# Nanobody edits against an LprI domain protein

The target is the lysozyme inhibitor LprI N-terminal domain-containing protein from Microbulbifer thermotolerans.

Target sequence: MKKILLFLSVMSANSACAFNIDEIDKECSKGLIDEMLSCYQSYNDELDELIKEKIEDAKVNYENPKLAIDTQPLWESYINKWCSGRNRLSGGWGQLVYYNCIVDHKIMRLEQLNKYYCTDNGCGKKI

Starting nanobody, numbered sequentially along the chain: QVQLQESGGGSVQAGGSLTLSCAASGYIVKDYIMGWFRQAPGKENEGVAAISRHDGSTTYADSVKGRFTISRDNAKDTVYLRMNSLKPEDTAIYYCASLRLLTSKYPPEEYWGQGTQVTVSS

Folding the sequences together gives this model.
């Protein structure tokens, strides 16, 4: 329910920043560490779906989708290495650090994709 | 910048109790996840207990559940580990650590104390 409403809100907000790491941290910093981790993993899954949808949108509706397509696997490899490299912690605490980092990067990637494949005139959208 | 100082380590007989303290100097402990870690000779560093920054929720390693209690005094910027029913297997250097997750204002930060020895005799 909440997840579906968040998706709809993000989709309708188009050029506004729908995700904010501070609001996510505030929401996900409640309860036990396992609950906090679940909260971040849920945002991770949501962001994955939105990034996938935006790349498909670029393929269908934009003149130069190869920038997104070709960089996506490189970017995925980069953030995995970056977010794993700072973690001296094990178990749930280590995963919490990892997913906090991953979610932040996925927010930035979605923003980047939305800027390049924007809805305004001059963004390379196909007629 | 946060600095962490552990105290309260020492030697104790099996079945005994010790309380470790971790004093933070610098700034606000309530904005960090605080935890205790230990490293026994020849073993990897393992998490022992943690306390969340927001609501004070606690987690424990299975090996210490029911015996160890983490707590926090925000007025003193101090975190405690009460260790009861100590076993020789609890012998280790105990480290206090703090974690601030990434926000728009701050990068992620991880601080470690110098460690305090706990030795439990048979």

All structures and binding effects here are predictions from modelled interfaces, not measurements.

## Around the target's Met36 and Trp93

Problem: Is the I33R mutant, edited in CDR1, predicted to strengthen or weaken binding?

Solution: It is predicted to weaken it greatly. The binder's Ile33 rests against the target's Met36 and Trp93, and with arginine there the model finds no reliable binding mode. A charged side chain may suit this nonpolar patch poorly, at least with its present neighbours. The starting sequence remains the working design.

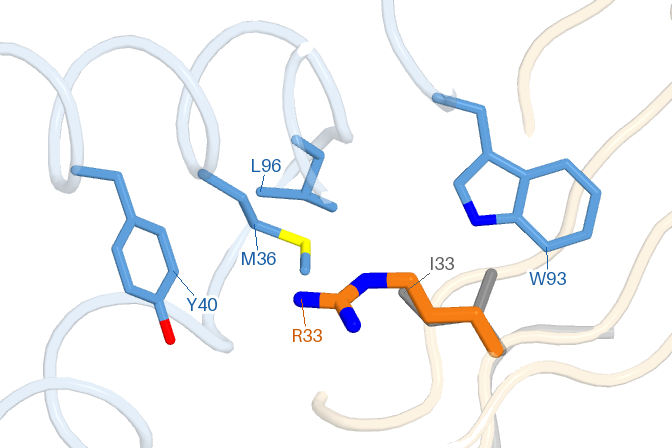
I33R is overlaid on the earlier design's pose near the target's Met36 and Trp93, with the old side chain gray, the new one orange and target residues blue. The close-ups each come from a single predicted structure, whose polar contacts are dashed; the text follows the consensus of the predictions, so the two can differ.

Problem: Does combining I33R with T59S in CDR2 and A97Y in CDR3 undermine the working design's predicted binding?

Solution: No, it builds on it, and this mutant becomes the working design. Arg33 lies against the target's Met36 and hydrogen-bonds to the backbone of Ser29 and Gly31. Ser59 also bonds to the target's Gly31 backbone and sits against Gly31 and Leu32, whereas threonine only grazed the target's Ile33. Tyr97 packs against the target's Trp93, which alanine hardly reached. Arginine's value evidently depends on the accompanying edits.

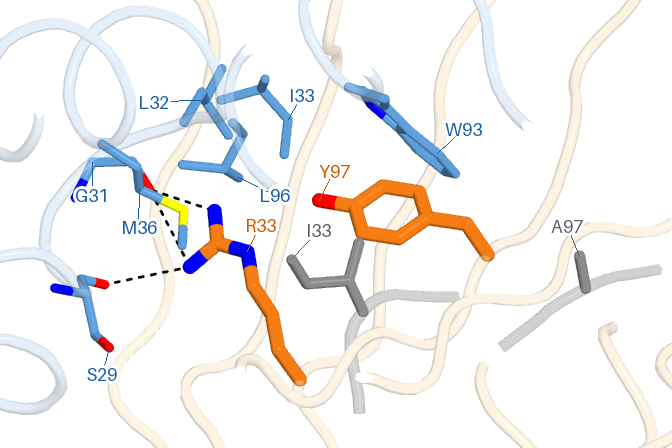
I33R and A97Y are shown with the target's Ser29, Gly31, Met36 and Trp93.

Problem: Is the mutant with Y97L and L102I, both in CDR3, predicted to be the better binder?

Solution: No, it is predicted to be far worse, and no dependable pose emerges. In the working design, Tyr97 meets the target's Trp93, while Leu102 lies against Asp104 and bonds through its backbone to Asn100. Losing the aromatic ring or branching position 102 closer to the backbone could each spoil the fit.

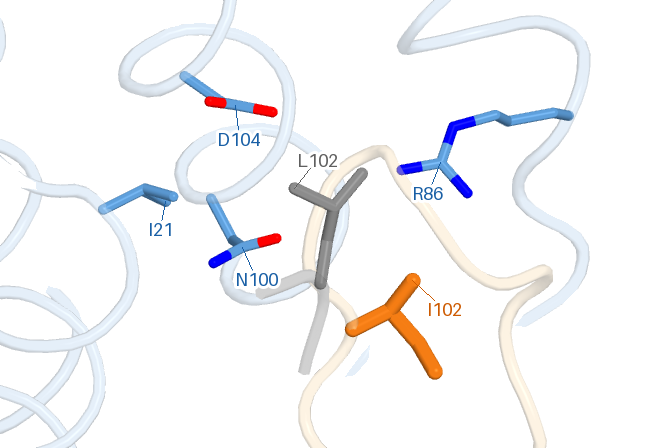
L102I is shown with the target's Ile21, Arg86, Asn100 and Asp104.

Problem: Are S59R and the CDR3 edit L99V together predicted to strengthen or weaken binding?

Solution: They are predicted to weaken it sharply, leaving the complex without a convincing arrangement. Ser59 fits close against the target's Gly31 and Leu32, where arginine may be too bulky. Leu99 only brushes the target's Met36 and Leu96, but its shortening could also matter.

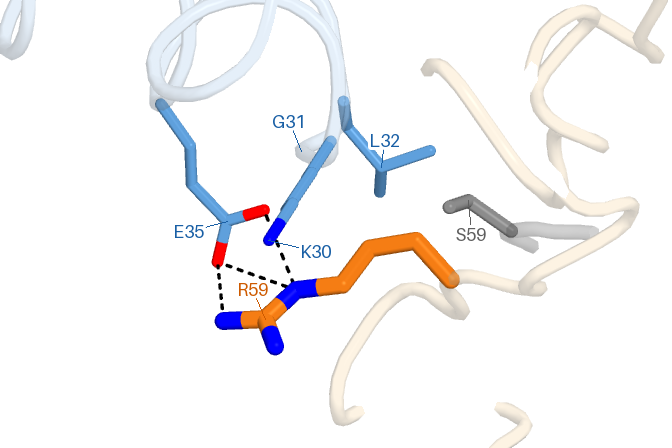
S59R is shown beside the target's Lys30, Gly31, Leu32 and Glu35.

Problem: Does Y97A undermine what the working design is predicted to do well?

Solution: Yes, severely. Without the ring that meets the target's Trp93, the model cannot place the nanobody with confidence. This single reversal shows that the working design depends on Tyr97, and that Arg33 and Ser59 are not enough without it.

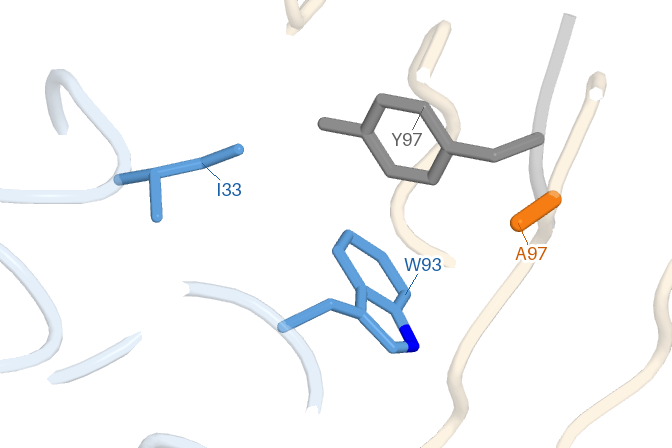
Y97A is shown with the target's Ile33 and Trp93.

## The helices bearing Asp25 and Asn100

Problem: Is the R53I mutant, edited in CDR2, predicted to be the better binder?

Solution: No, it is predicted to be much worse, with no trustworthy pose. The binder's Arg53 forms a salt bridge with the target's Asp25. Isoleucine offers that carboxylate neither a positive charge nor a hydrogen-bond donor, so the pairing probably helps anchor CDR2.

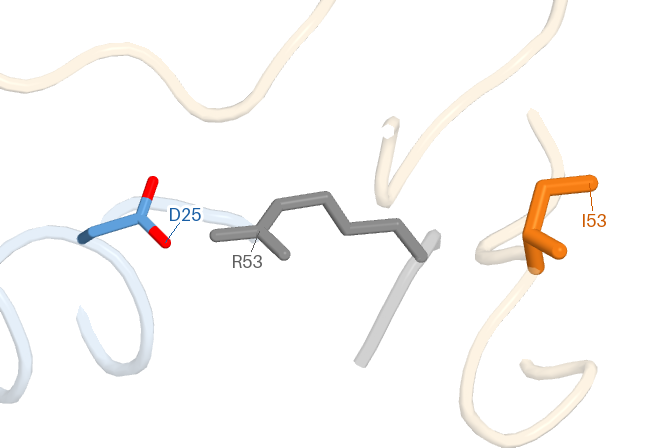
R53I is overlaid on the earlier design's pose beside the target's Asp25.

Problem: Are L102S and P108A, both in CDR3, predicted to strengthen or weaken binding?

Solution: They are predicted to weaken it. Ser102 retains the backbone hydrogen bond to the target's Asn100 but loses leucine's packing against Asp104. Pro108 rested on the target's Arg86, whereas alanine only skims Arg86 and Val97. Both edits remove contact surface, and losing proline may also loosen the loop, so either could be responsible.

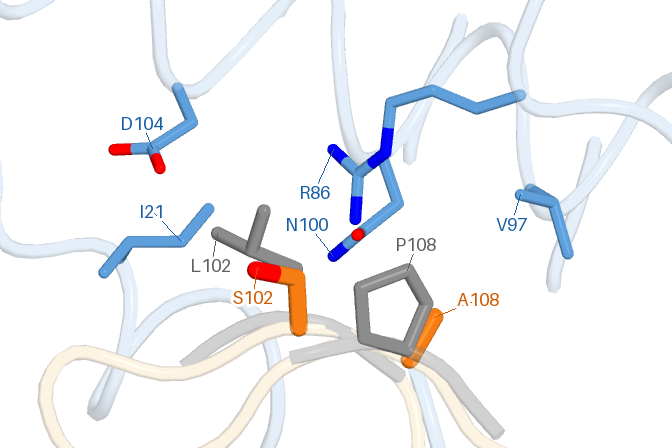
L102S and P108A are shown with the target's Arg86, Val97, Asn100 and Asp104.

Problem: Do the CDR2 edits S52N and H54Y undermine the working design's predicted binding?

Solution: No, they improve it, and both join the working design. Ser52 had no lasting contact, but the longer Asn52 reaches the target's Ser29 and hydrogen-bonds to its backbone. Tyr54 keeps histidine's hydrogen bond to the target's Asp25 and its packing on Asp25 and Lys26, while trading a hydrogen bond to Ser29 for packing there. The pair appears to cover this helix better, though neither edit is tested alone.

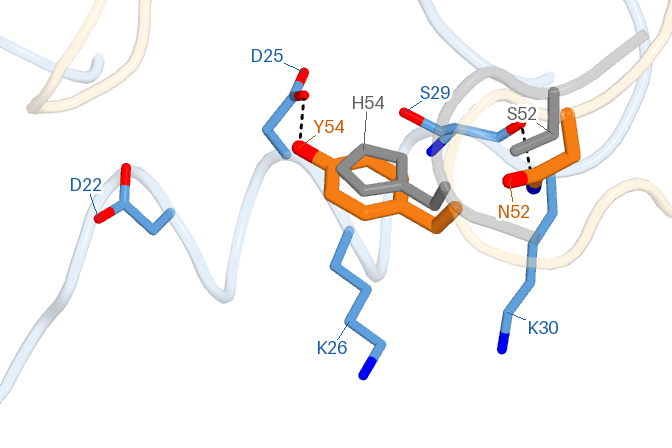
S52N and H54Y are shown with the target's Asp25, Lys26 and Ser29.

## CDR3 beside Trp93 and Arg88

Problem: Is the Y97F mutant predicted to be the better binder?

Solution: No, it is predicted to be worse. Phenylalanine still lies against the target's Trp93, although the binder's Glu110 loses its packing on the target's Arg88. The missing hydroxyl may influence how CDR3 sits, but it has no evident hydrogen-bond partner on the target, so the contacts leave the cause uncertain.

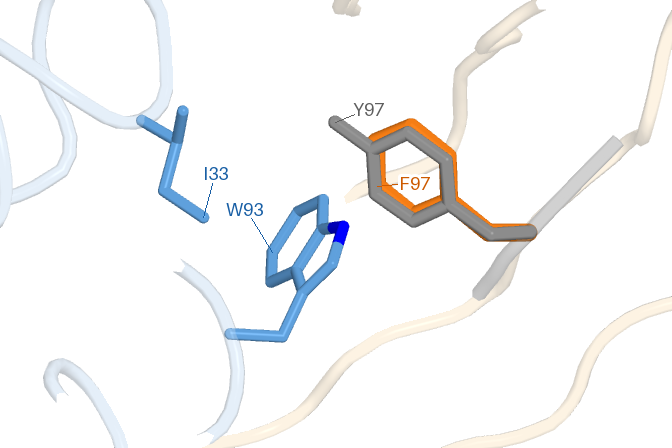
Y97F is shown with the target's Ile33 and Trp93.

Problem: Is E110L, in CDR3, predicted to strengthen or weaken binding?

Solution: It is predicted to strengthen it, and Leu110 enters the working design. Glutamate lay against the target's Arg88 and formed a salt bridge with it, while leucine settles onto Leu89 and Trp93. Salt bridges compete with water, and covering more of this hydrophobic patch seems to be worth more than the lost charge pair.

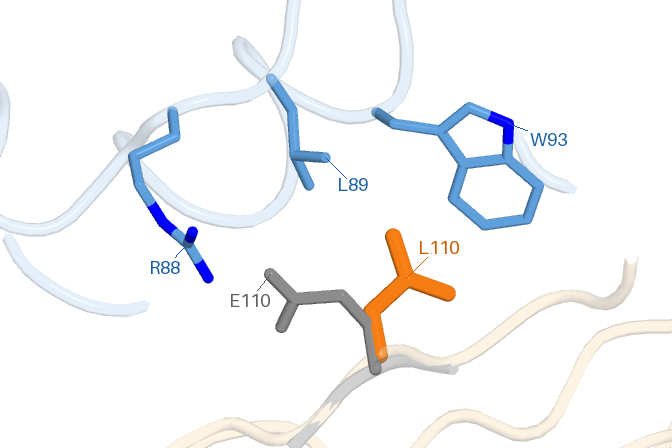
E110L is shown with the target's Arg88, Leu89 and Trp93.

## CDR1, the Gly31 loop and neighbouring surfaces

Problem: Do the CDR1 edits I28T and V29I undermine the working design's predicted binding?

Solution: No, the mutant keeps pace, and the working design stays as it is. Neither position makes steady contact with the target before or after, which probably explains the small effect.

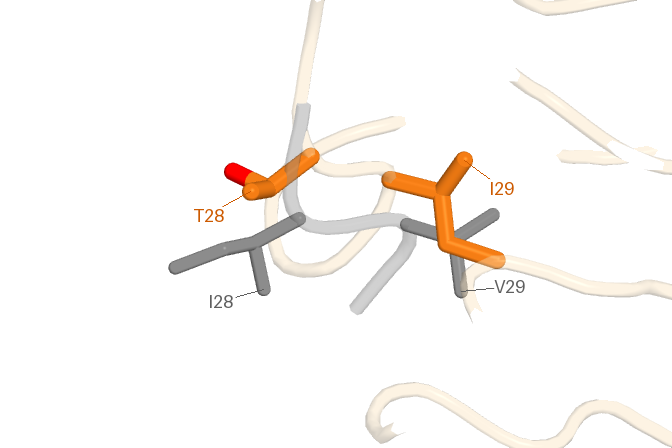
I28T and V29I are shown with no target residue close enough to draw.

Problem: Is the mutant with S59T and Y97F predicted to be the better binder?

Solution: No, it is predicted to be worse. Thr59 sits against the target's Gly31 and Leu32 as serine does, and Phe97 still meets Trp93, so the contacts do not explain the drop. Y97F was already unfavorable alone, which leaves the effect of threonine's extra methyl group unresolved.

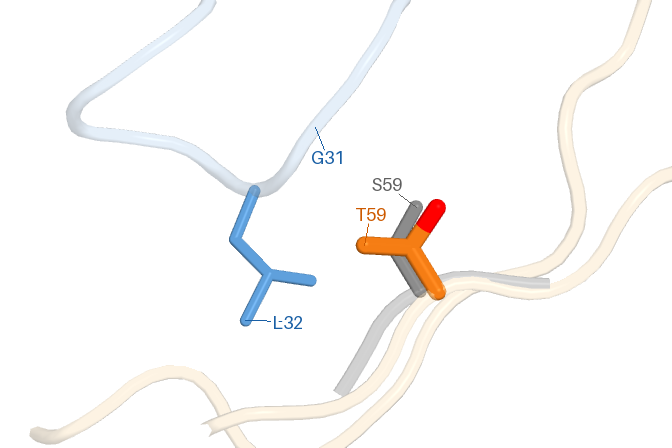
S59T is shown with the target's Gly31 and Leu32.

Problem: Are S59T and L102S together predicted to strengthen or weaken binding?

Solution: They are predicted to weaken it. Thr59 preserves the packing on the target's Gly31 and Leu32, while Ser102 again keeps the backbone bond to Asn100 and loses contact with Asp104. Both mutants containing Ser102 fall behind, suggesting that leucine's bulk is useful, although each carries a second edit.

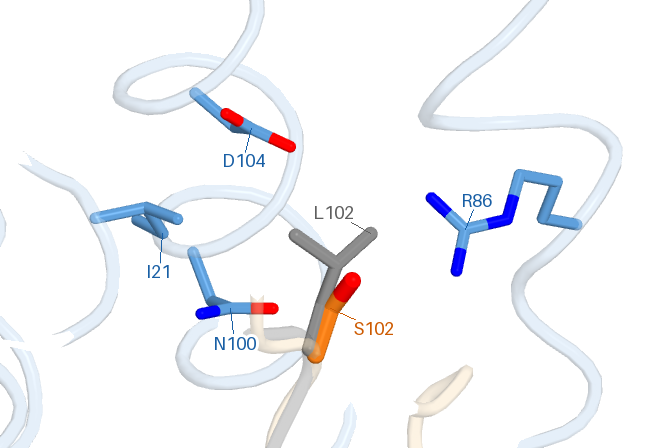
L102S is shown with the target's Ile21, Arg86, Asn100 and Asp104.

Problem: Do R33K, Y54F and the CDR3 edit T103F undermine the working design's predicted binding?

Solution: Yes, heavily. Lys33 reproduces arginine's contacts, but Phe54, lacking a hydroxyl, loses the hydrogen bond to the target's Asp25 and packs only against Lys26. Thr103 rested on Asp25, whereas Phe103 bonds to it through the backbone and lies against the target's Leu96 and Asn100.

Elsewhere, the binder's Leu99 gains contact with Met36, but Asn52 loses its bond to Ser29, Arg53 its salt bridge to Asp25, and Leu101 its packing on Tyr40. These losses suggest a shifted interface that cannot be pinned on one edit.

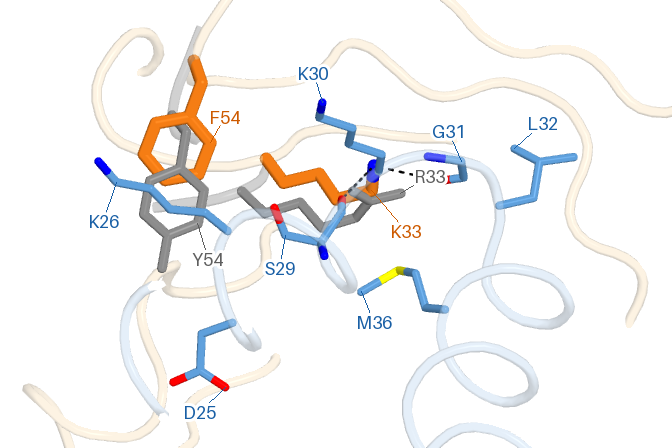
R33K and Y54F are shown with the target's Asp25, Lys26, Ser29, Gly31 and Met36.

Problem: Is the mutant with V29I alone predicted to be the better binder?

Solution: No, it is predicted to be comparable and is not adopted. Like valine, the slightly larger isoleucine has no persistent contact with the target.

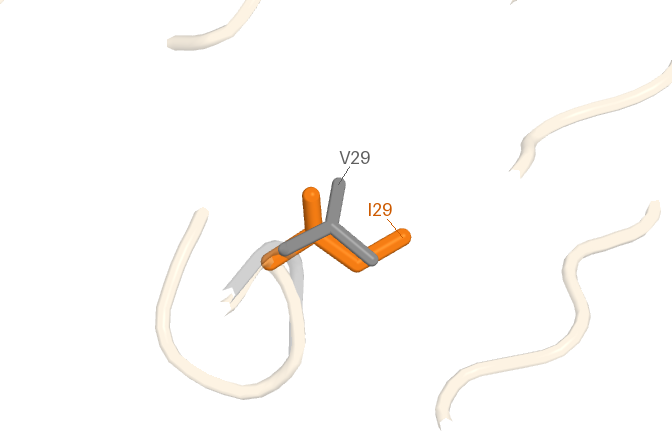
V29I is shown without any target residue in drawing range.

Problem: Are R33N, S59T and Y97A together predicted to strengthen or weaken binding?

Solution: They are predicted to weaken it greatly. Asn33 merely brushes the target's Ser29 and Met36, apparently too short to make arginine's bonds to the target backbone. Ala97 scarcely reaches Trp93, while Thr59 keeps serine's packing. The binder's Leu99 gains contact with Trp93, but its Trp112 comes away from the target's Leu89. Y97A was very damaging alone, so the cost of Asn33 is uncertain.

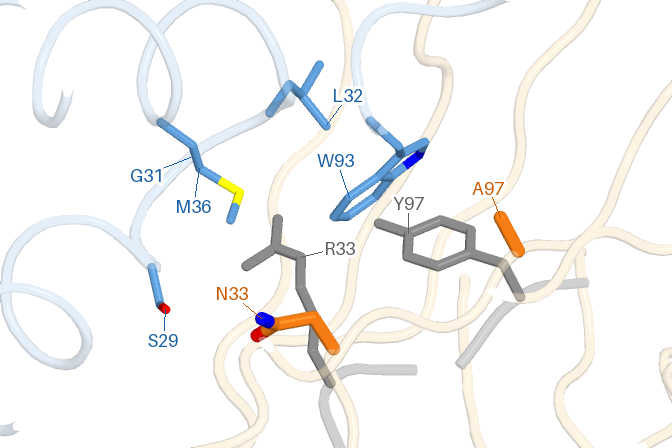
R33N and Y97A are shown with the target's Ser29, Gly31, Met36 and Trp93.

Problem: Does I28T alone undermine the working design's predicted binding?

Solution: No, it stays about level, and the working design keeps Ile28. Neither the nonpolar isoleucine nor the polar threonine engages the target steadily from this position.

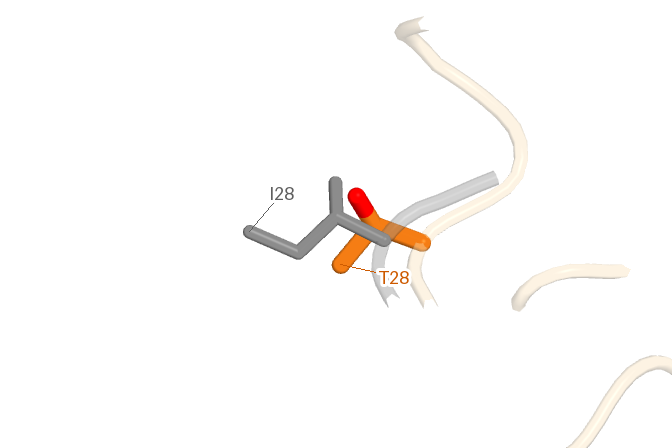
I28T is shown with no target residue near enough to include.

Problem: Is the Y97W mutant predicted to be the better binder?

Solution: No, it is predicted to be far worse. Trp97 still packs against the target's Trp93, and the binder's Ser59 even regains a hydrogen bond to the Gly31 backbone. The contacts therefore do not account for the result, though the larger ring may fit awkwardly among its neighbours.

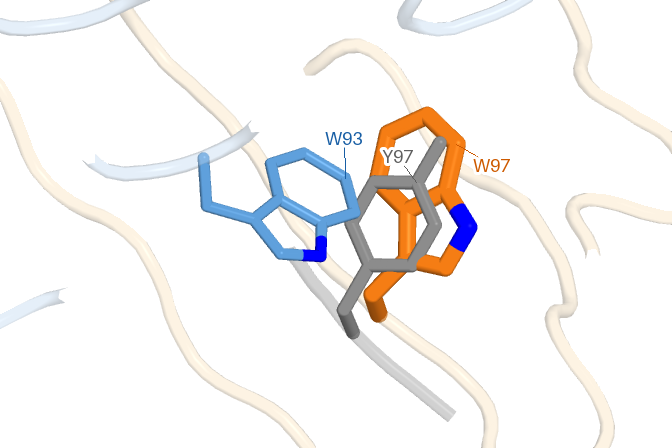
Y97W is shown beside the target's Trp93.

## What this target wants from a binder

The best design carries I33R, S52N, H54Y, T59S, A97Y and E110L. It has a confidently modelled interface and is predicted to bind far better than the start.

Final sequence: QVQLQESGGGSVQAGGSLTLSCAASGYIVKDYRMGWFRQAPGKENEGVAAINRYDGSTSYADSVKGRFTISRDNAKDTVYLRMNSLKPEDTAIYYCYSLRLLTSKYPPELYWGQGTQVTVSS

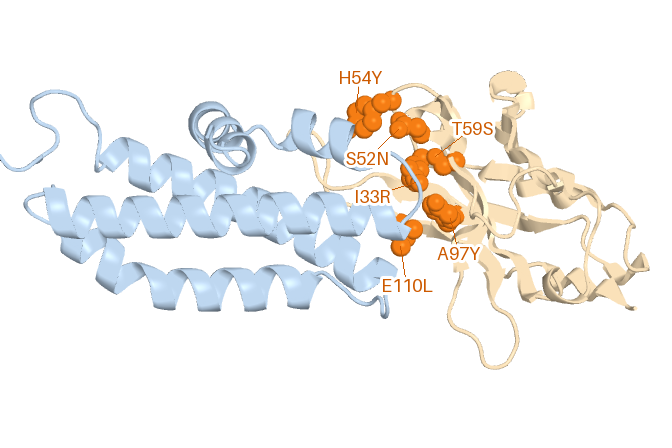
The whole final complex shows the target in pale blue, the binder in pale orange and the side chains that differ from the start as orange spheres.

The predictions favor hydrophobic cover for the target's Trp93 and Leu89. Tyrosine is the best residue tried at binder position 97, and leucine outdoes glutamate at 110, with framework residues Phe37 and Trp112 completing the patch.

Around the target's Asp25, Ser29 and Gly31, they favor polar partners: positively charged Arg53, hydrogen-bonding Asn52 and Tyr54, and a long donor such as Arg33, provided Tyr97 accompanies it. The small Ser59 fits beside Gly31 and Leu32.

In CDR3, the favored design keeps Leu102 against the target's Asp104 and Pro108 against Arg86. It also retains Leu101 among the target's Tyr40, Leu96, Val97 and Asn100, and Ser104 bonded to Asp22, though neither is tested by an edit.

The predictions argue against shrinking or enlarging Tyr97, removing its hydroxyl, or replacing Arg53 with a nonpolar residue. Arginine at 59, serine at 102 and phenylalanine at 54 or 103 are also suspect, though they appear only in combinations. The edits tried at binder positions 28 and 29 make little predicted difference.